The target is a cell-wall binding lipoprotein from Shimazuella.

Target sequence: MKKGIWFSAFILFLLVGCSTAQDMYTASYLSDKIQIELDKAQAQRKNQMEVEKILAADPNMTDKKKIDQALADFNRLDTQIIPVYEKTMKQVQISVHSLNQQLTKVKSADVKQLSQNTIQSFQKMLTAELAYIENAKRSSKLQKRYFTILQKGQIPTDAAIDQINQDITTSSDVFTQLNASIDEFNKHWEKLVQKAGQELQQ

Starting minibinder sequence: SFEELIEEAEKLIEEVKKEEGLSDEIKKLLKKAEEAVEKAKKEGKRLGSEFIIKEAITWLKLLLASLEAQKR

Structure prediction before any mutation:
């Protein structure tokens, strides 16, 4: 498990507050606001893992009870897990967009550029994760259809197999994009945090 | 383990390859599963790596079950 790849915690930033009105949009202030939204997104890792577990359940094609259990799990995924996961990620996306609008108030060119890079890469990462959620909805629907076909002793059509092919491609593409977006965010985040640390040394 | 998932996927891919008369759509599925396995081997364990391999395993198992039912 690579839990820490894209959710680095910098406890020292929680101790820095704005002390002057003209300097309140510091690297320390902006990194604190970004960390709040990162923590919210990181809390969804458990739901993301449950999506993976359910969608990749090992099917037993000859055991009706196992097929019924898988179909019940897909329903739980669709009605309970995904709605909470998606709602929270959309809320983070709105909050991060609001932070982007505050960049016009940043006076330091260096802080503005570092914060802009960090926020824009965070937005790309959130977009990639929401695309993964949409793929998970499609995969759940597709697997329900296929398990239902198997319960009836039927053979999937070429059209159904084409949808499976699209699902595999889309799943691979969204994780490739998500991992790339995480790497880009971590690079910019590290620089903004370093700048905030330099502010504390003054 | 991640390595065990890759080995299972590779075994299922070879099992499907032994089938005759595969449609073009099934051949595409097999190729995409091979690409997913090769990408996982090259990049190692990243976020989503286990999901992609498990998804490929699921579809290959469902395909084999469908092919067996067709023989009846």

All structures and binding effects described here are computed predictions, and none has been measured.

The first trial replaces A with V at position 56 of the binder, and predicted binding goes up. Neither residue makes steady contact with the target from this site in helix 3, and the binder's I52 loses its packing against target S172. The contacts do not explain the gain. The V56 variant becomes the parent sequence, the best design so far and the basis for the next replacement.

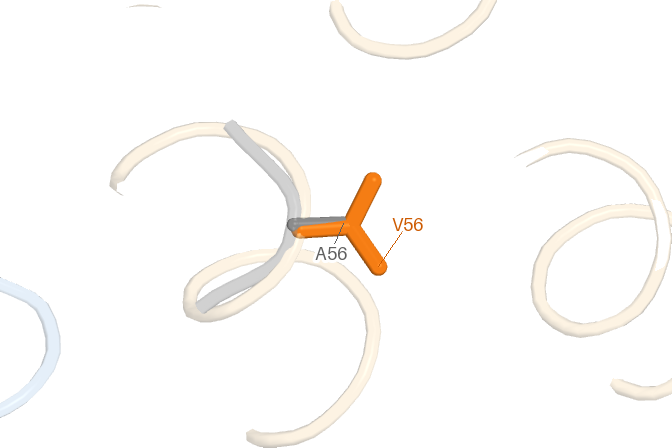
A to V at position 56, with the old side chain gray and the new one orange; target residues, blue in close-ups, are too distant to appear here. Only one of the repeated predictions is pictured each time, with dashes for its possible hydrogen bonds; the description keeps to bonds found in a majority of the models.

W to N at position 59, also in helix 3, seems to hurt predicted binding severely. The tryptophan lies against target L142, Q143, Y146, I164 and I168 and hydrogen bonds to D167. Asparagine keeps only I164, and the binder adopts a different pose. A small polar amide is probably a poor cover for this largely hydrophobic patch. The parent sequence stands.

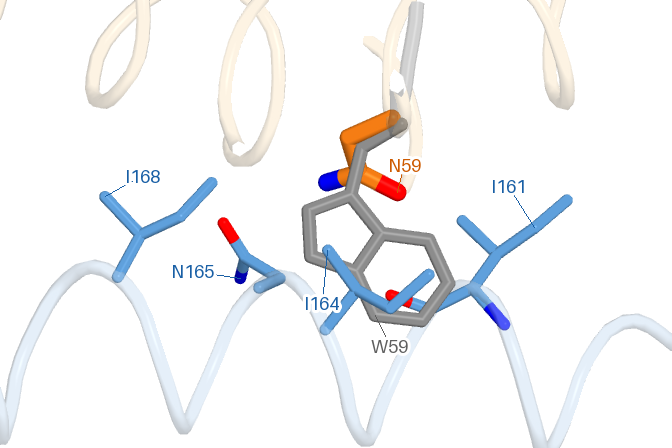
W to N at position 59 near target I161, I164, N165 and I168, with the old binder laid onto the new pose.

K to E at position 61 looks very damaging to predicted binding. The lysine reaches from helix 3 to form a salt bridge with target D58 and rests against P59. The variant cannot be placed on the target with confidence, so its contacts are unknown, but exchanging attraction to D58 for repulsion is a plausible cause. The binder keeps K61.

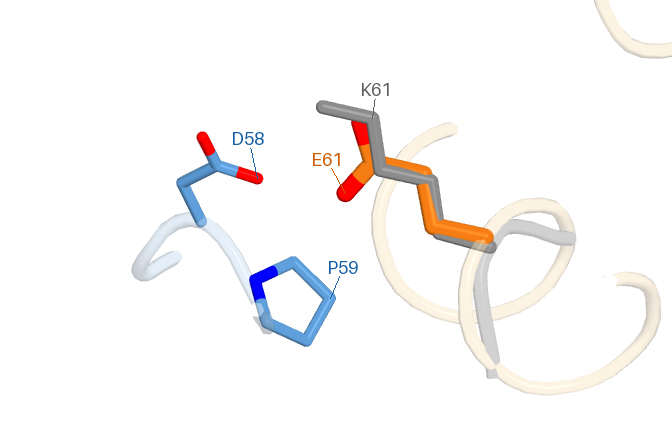
K to E at position 61 beside target D58 and P59, with the variant laid onto the earlier pose.

E to Q at position 25, in helix 2, yields a binder expected to grip about as firmly as the parent sequence. Both residues touch target D158 and I161 and make a backbone hydrogen bond with N165. Glutamine removes the like-charge pairing with D158, while the binder's W59 loses its hydrogen bond to target D167. The repulsion may be minor, or the two effects may cancel. The replacement is not kept.

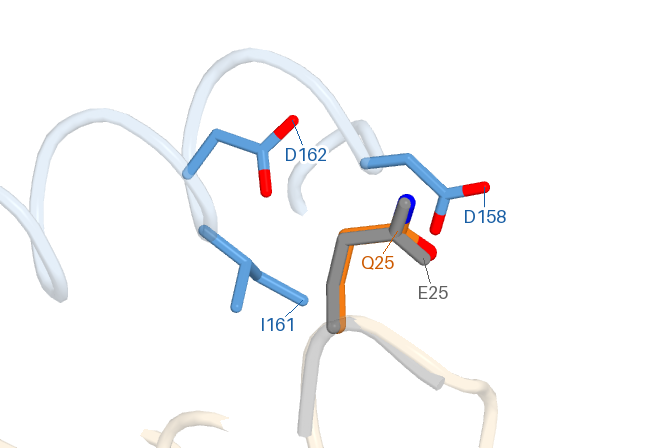
E to Q at position 25, with target D158, I161 and D162.

With T to Y at position 58 of the binder, predicted binding stays about level. Threonine, in helix 3, touches only target P59, whereas tyrosine also reaches A57 and hydrogen bonds to Q143. Helix 2 gains some packing too, but the binder's L62 and A65 part from target F147 and M61, respectively. The larger residue appears to trade one set of contacts for another, and T58 stays.

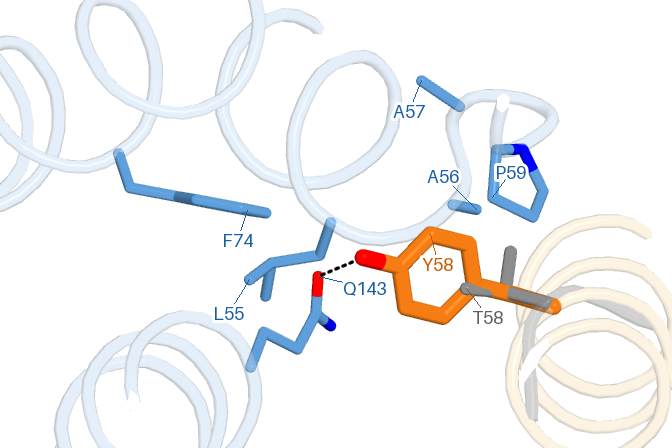
T to Y at position 58, with target residues including A57, P59 and Q143.

S to E at position 66, late in helix 3, appears to hurt modelled binding. Serine only grazes target Y146, L150, Q154, I155 and P156. Glutamate brings a negative charge near target D158, the pose shifts, and the binder's E25 no longer rests on D158 and I161. Repulsion probably contributes, although the added bulk may matter too. The parent sequence is unchanged.

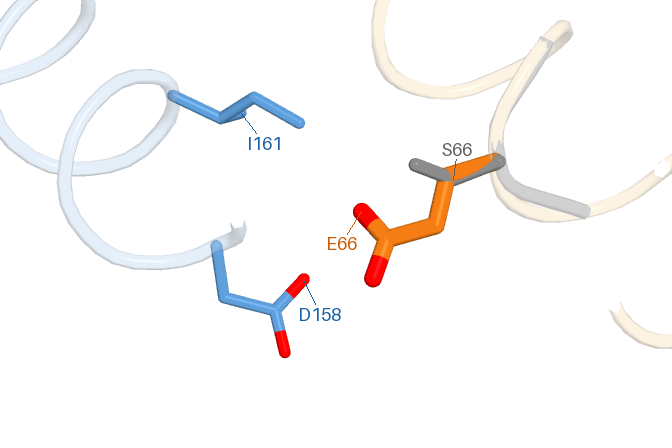
S to E at position 66 near target D158 and I161, with the old binder laid onto the new pose.

W to L at position 59 looks roughly neutral for predicted binding. Leucine gives up the broad contact and the hydrogen bond of tryptophan, and touches target I161 and I168 in a shifted pose. In the binder's loop, L47 gains contact with target Y132, and G48 gains a backbone hydrogen bond to target E52. Since the similarly sized asparagine fares so badly, hydrophobic character seems more important here than size. The parent sequence retains W59.

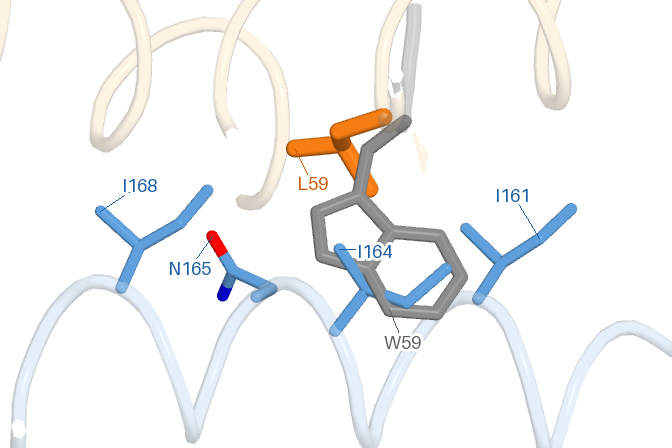
W to L at position 59 near target I161, I164, N165 and I168, with the old binder laid onto the new pose.

S to L at position 66 yields a binder predicted to hold the target far less firmly than the parent sequence does. In place of the glancing contacts of serine, leucine presses against target P156, and the binder's L62 loses target F147. Leucine is uncharged, so repulsion cannot account for both results at this position. A likelier common cause is that the site suits a small residue. S66 is retained.

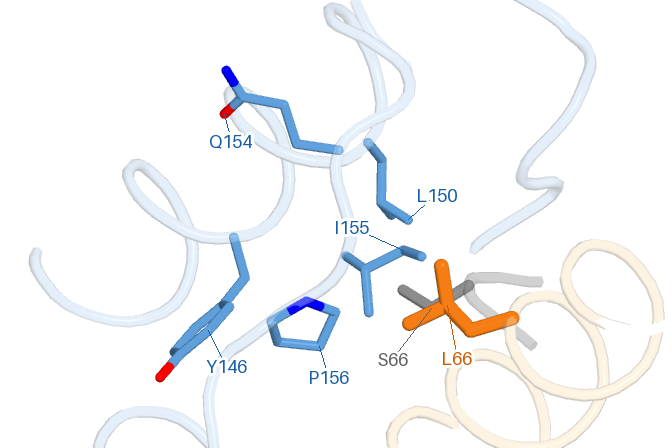
S to L at position 66, with target Y146, L150, Q154, I155 and P156.

E to D at position 25 of the binder brings predicted binding down. Aspartate keeps the backbone hydrogen bond with target N165 but loses the packing against D158 and I161, and its charge now lies near both D158 and D162. Glutamine preserves that packing and is tolerated, which suggests that side-chain length is useful here. The parent sequence keeps E25.

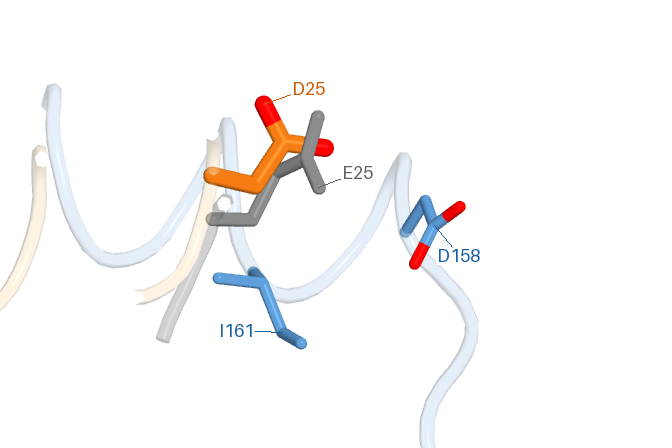
E to D at position 25, with target D158 and I161.

T to W at position 58 seems to weaken computed binding. Tryptophan retains the contact with target P59, adds A57, Q143 and F147, and hydrogen bonds to the backbone of A57. Meanwhile the binder's L62 loses target F147, and its K28 loses target N165. As with tyrosine, local gains come with losses elsewhere, and the larger ring may be harder to accommodate. The replacement is dropped.

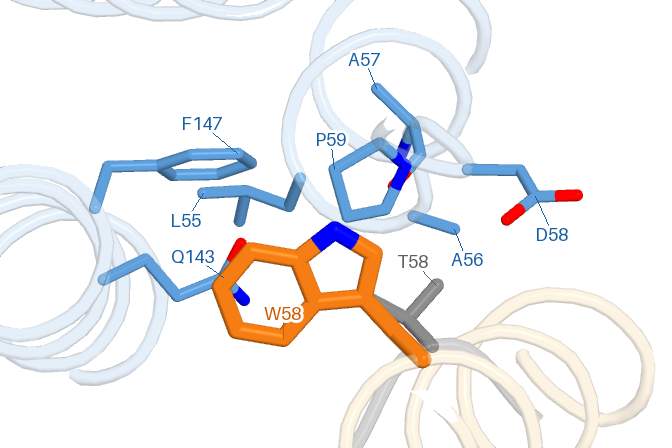
T to W at position 58, with target residues including A57, P59, Q143 and F147.

W to F at position 59 looks helpful to predicted binding. The pose shifts, and phenylalanine lies against target I161, N165 and I168, keeping only I168 from among the partners of tryptophan. The binder's L29, L47 and I52 gain packing against target N165, Q48 and S172, respectively, while its E25 leaves target D158 and I161. Taken together, the variants at position 59 suggest that a hydrophobic residue is needed, that a compact aromatic ring fits best, and that the hydrogen bond to target D167 is dispensable. F59 joins V56 in the new parent sequence.

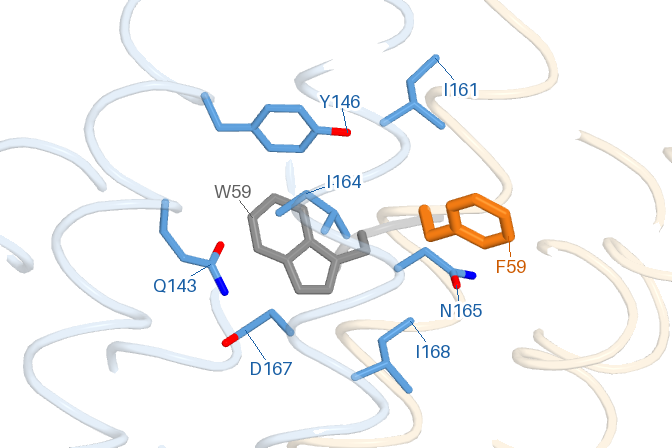
W to F at position 59, with target residues including Y146, I161, N165 and I168.

I to V at position 52 together with A to Q at position 69 yields a binder expected to grip more firmly than the parent sequence. The sites lie at opposite ends of helix 3. Valine keeps the contacts with target S172 and F175 but loses S171, and glutamine touches target I155 just as alanine does. The binder's L62 also loses target L150. These contacts offer no clear explanation, and neither replacement can be credited alone. Both are carried forward.

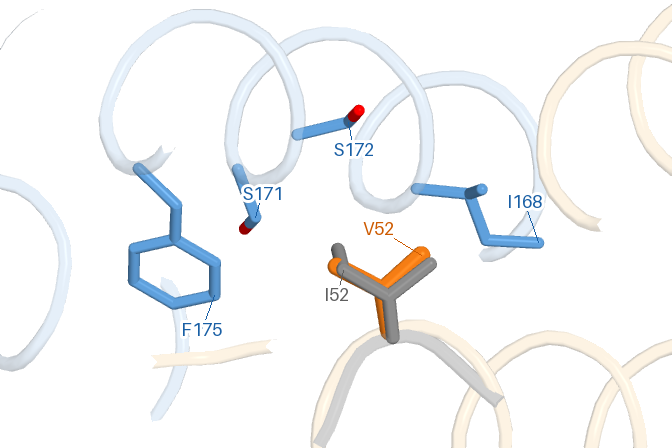
I to V at position 52, with target I168, S171, S172 and F175.

With R to W at position 46 and V to P at position 52 of the binder, predicted binding falls sharply. In the parent sequence, the loop residue R46 rests on target N179 and forms a salt bridge with D183, while V52 meets target S172 and F175. No reliable pose emerges for the variant. Tryptophan cannot form the salt bridge and proline may distort helix 3, but the trial cannot separate these effects. Neither replacement is kept.

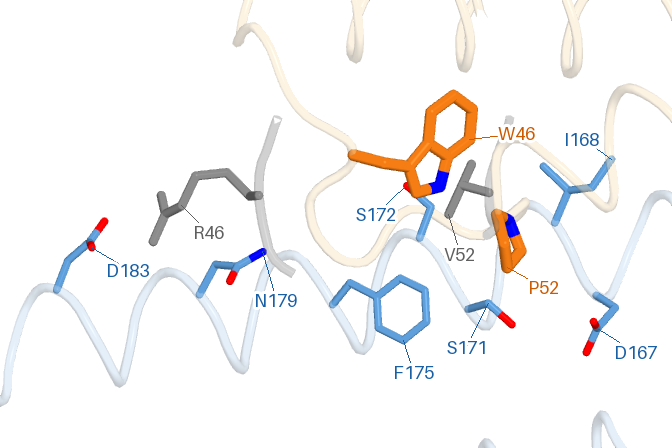
R to W at position 46 and V to P at position 52 near target S172, F175, N179 and D183, with the variant laid onto the earlier pose.

L to F at position 62, in helix 3, seems to hurt predicted binding. Leucine touches target M61, P156 and I161, whereas phenylalanine keeps P156 and exchanges the others for Y146 and I164. Farther away, the binder's E43 loses a hydrogen bond to target T176, and its L47 and G48 lose their contacts with target E52. The ring may alter how the whole binder sits. L62 stays.

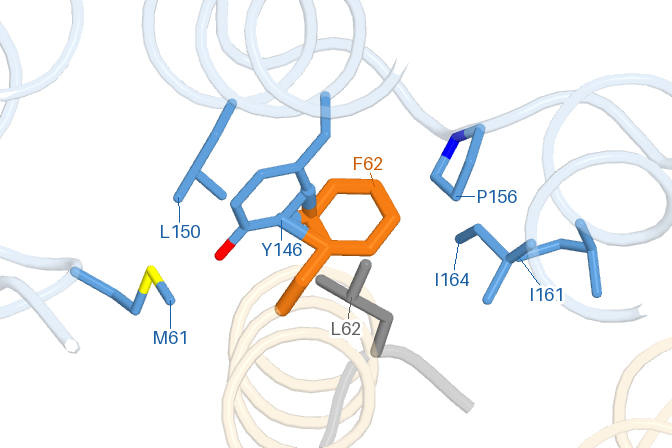
L to F at position 62, with target M61, Y146, L150, P156, I161 and I164.

L to G at position 47 looks highly unfavorable for modelled binding. From the loop between helices 2 and 3, leucine nestles against target Q48, E52 and L178 and makes a backbone hydrogen bond with N179. Glycine merely brushes the surface, and the binder's K39 loses its packing against target T176. Removing the side chain probably both costs an anchor and loosens the loop. The parent sequence keeps L47.

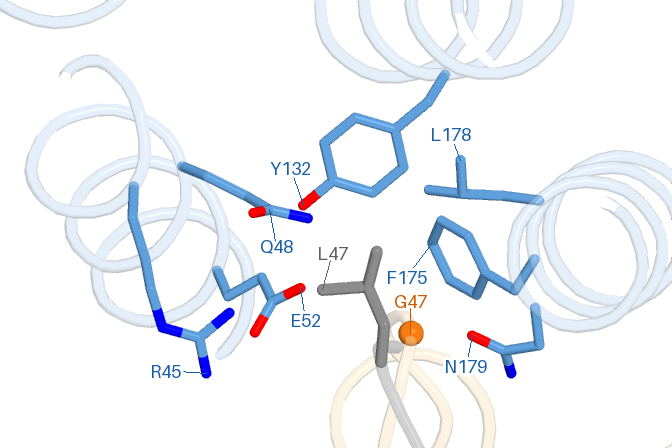
L to G at position 47, with target residues including Q48, E52, L178 and N179.

L to V at position 29, in helix 2, yields a binder predicted to grip much less firmly than the parent sequence. Both residues touch target N165, but the backbone hydrogen bond to it disappears, as does the bond from the binder's E43 to target T176. Valine is shorter, branches next to the backbone and favors helices less, so it may disturb the seating of helix 2. The replacement is discarded.

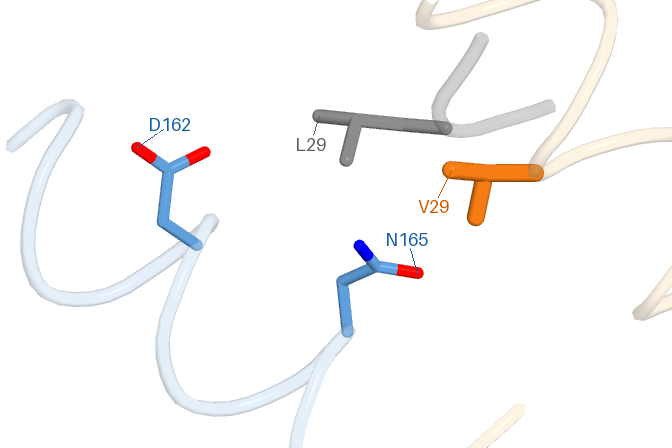
L to V at position 29, with target D162 and N165.

The best design overall carries I to V at position 52, A to V at position 56, W to F at position 59 and A to Q at position 69. Its predicted binding is far better than that of the starting design, and its interface is modelled with confidence.

Final sequence: SFEELIEEAEKLIEEVKKEEGLSDEIKKLLKKAEEAVEKAKKEGKRLGSEFVIKEVITFLKLLLASLEQQKR

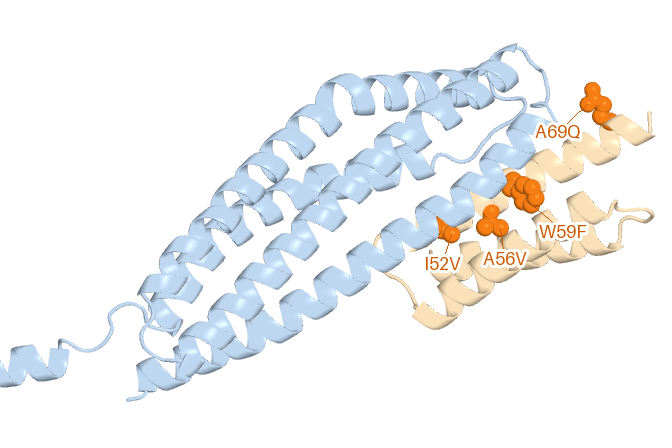
The final complex, with the target pale blue, the binder pale orange and the side chains that differ from the start as orange spheres.

For this target, the predictions favor a binder whose helix 3 presents hydrophobic side chains of moderate size. Phenylalanine at position 59 covers target I161 and I168, valine at 56 also reaches I168 in the final pose, and leucine at 62 meets target M61, P156 and I161. Valine at 52 and glutamine at 69 are favored as a pair. Outside that helix, leucines at 29 and 47 appear important, the first beside target N165 and the second against target Q48, E52 and L178.

The predictions also favor keeping lysine at binder position 61, although its salt bridge is not evident in the final model. Arginine at 46 complements target D183, but its contribution is never isolated. Position 25 accepts glutamate or glutamine better than the shorter aspartate, and position 66 does best with a small serine. The choices to avoid are a small polar residue at 59, glycine at 47, valine at 29, negative charge at 61 or 66, and tryptophan at 46 combined with proline at 52. Extra bulk at 58, 62 or 66 is at best neutral for predicted binding, even when it adds contacts.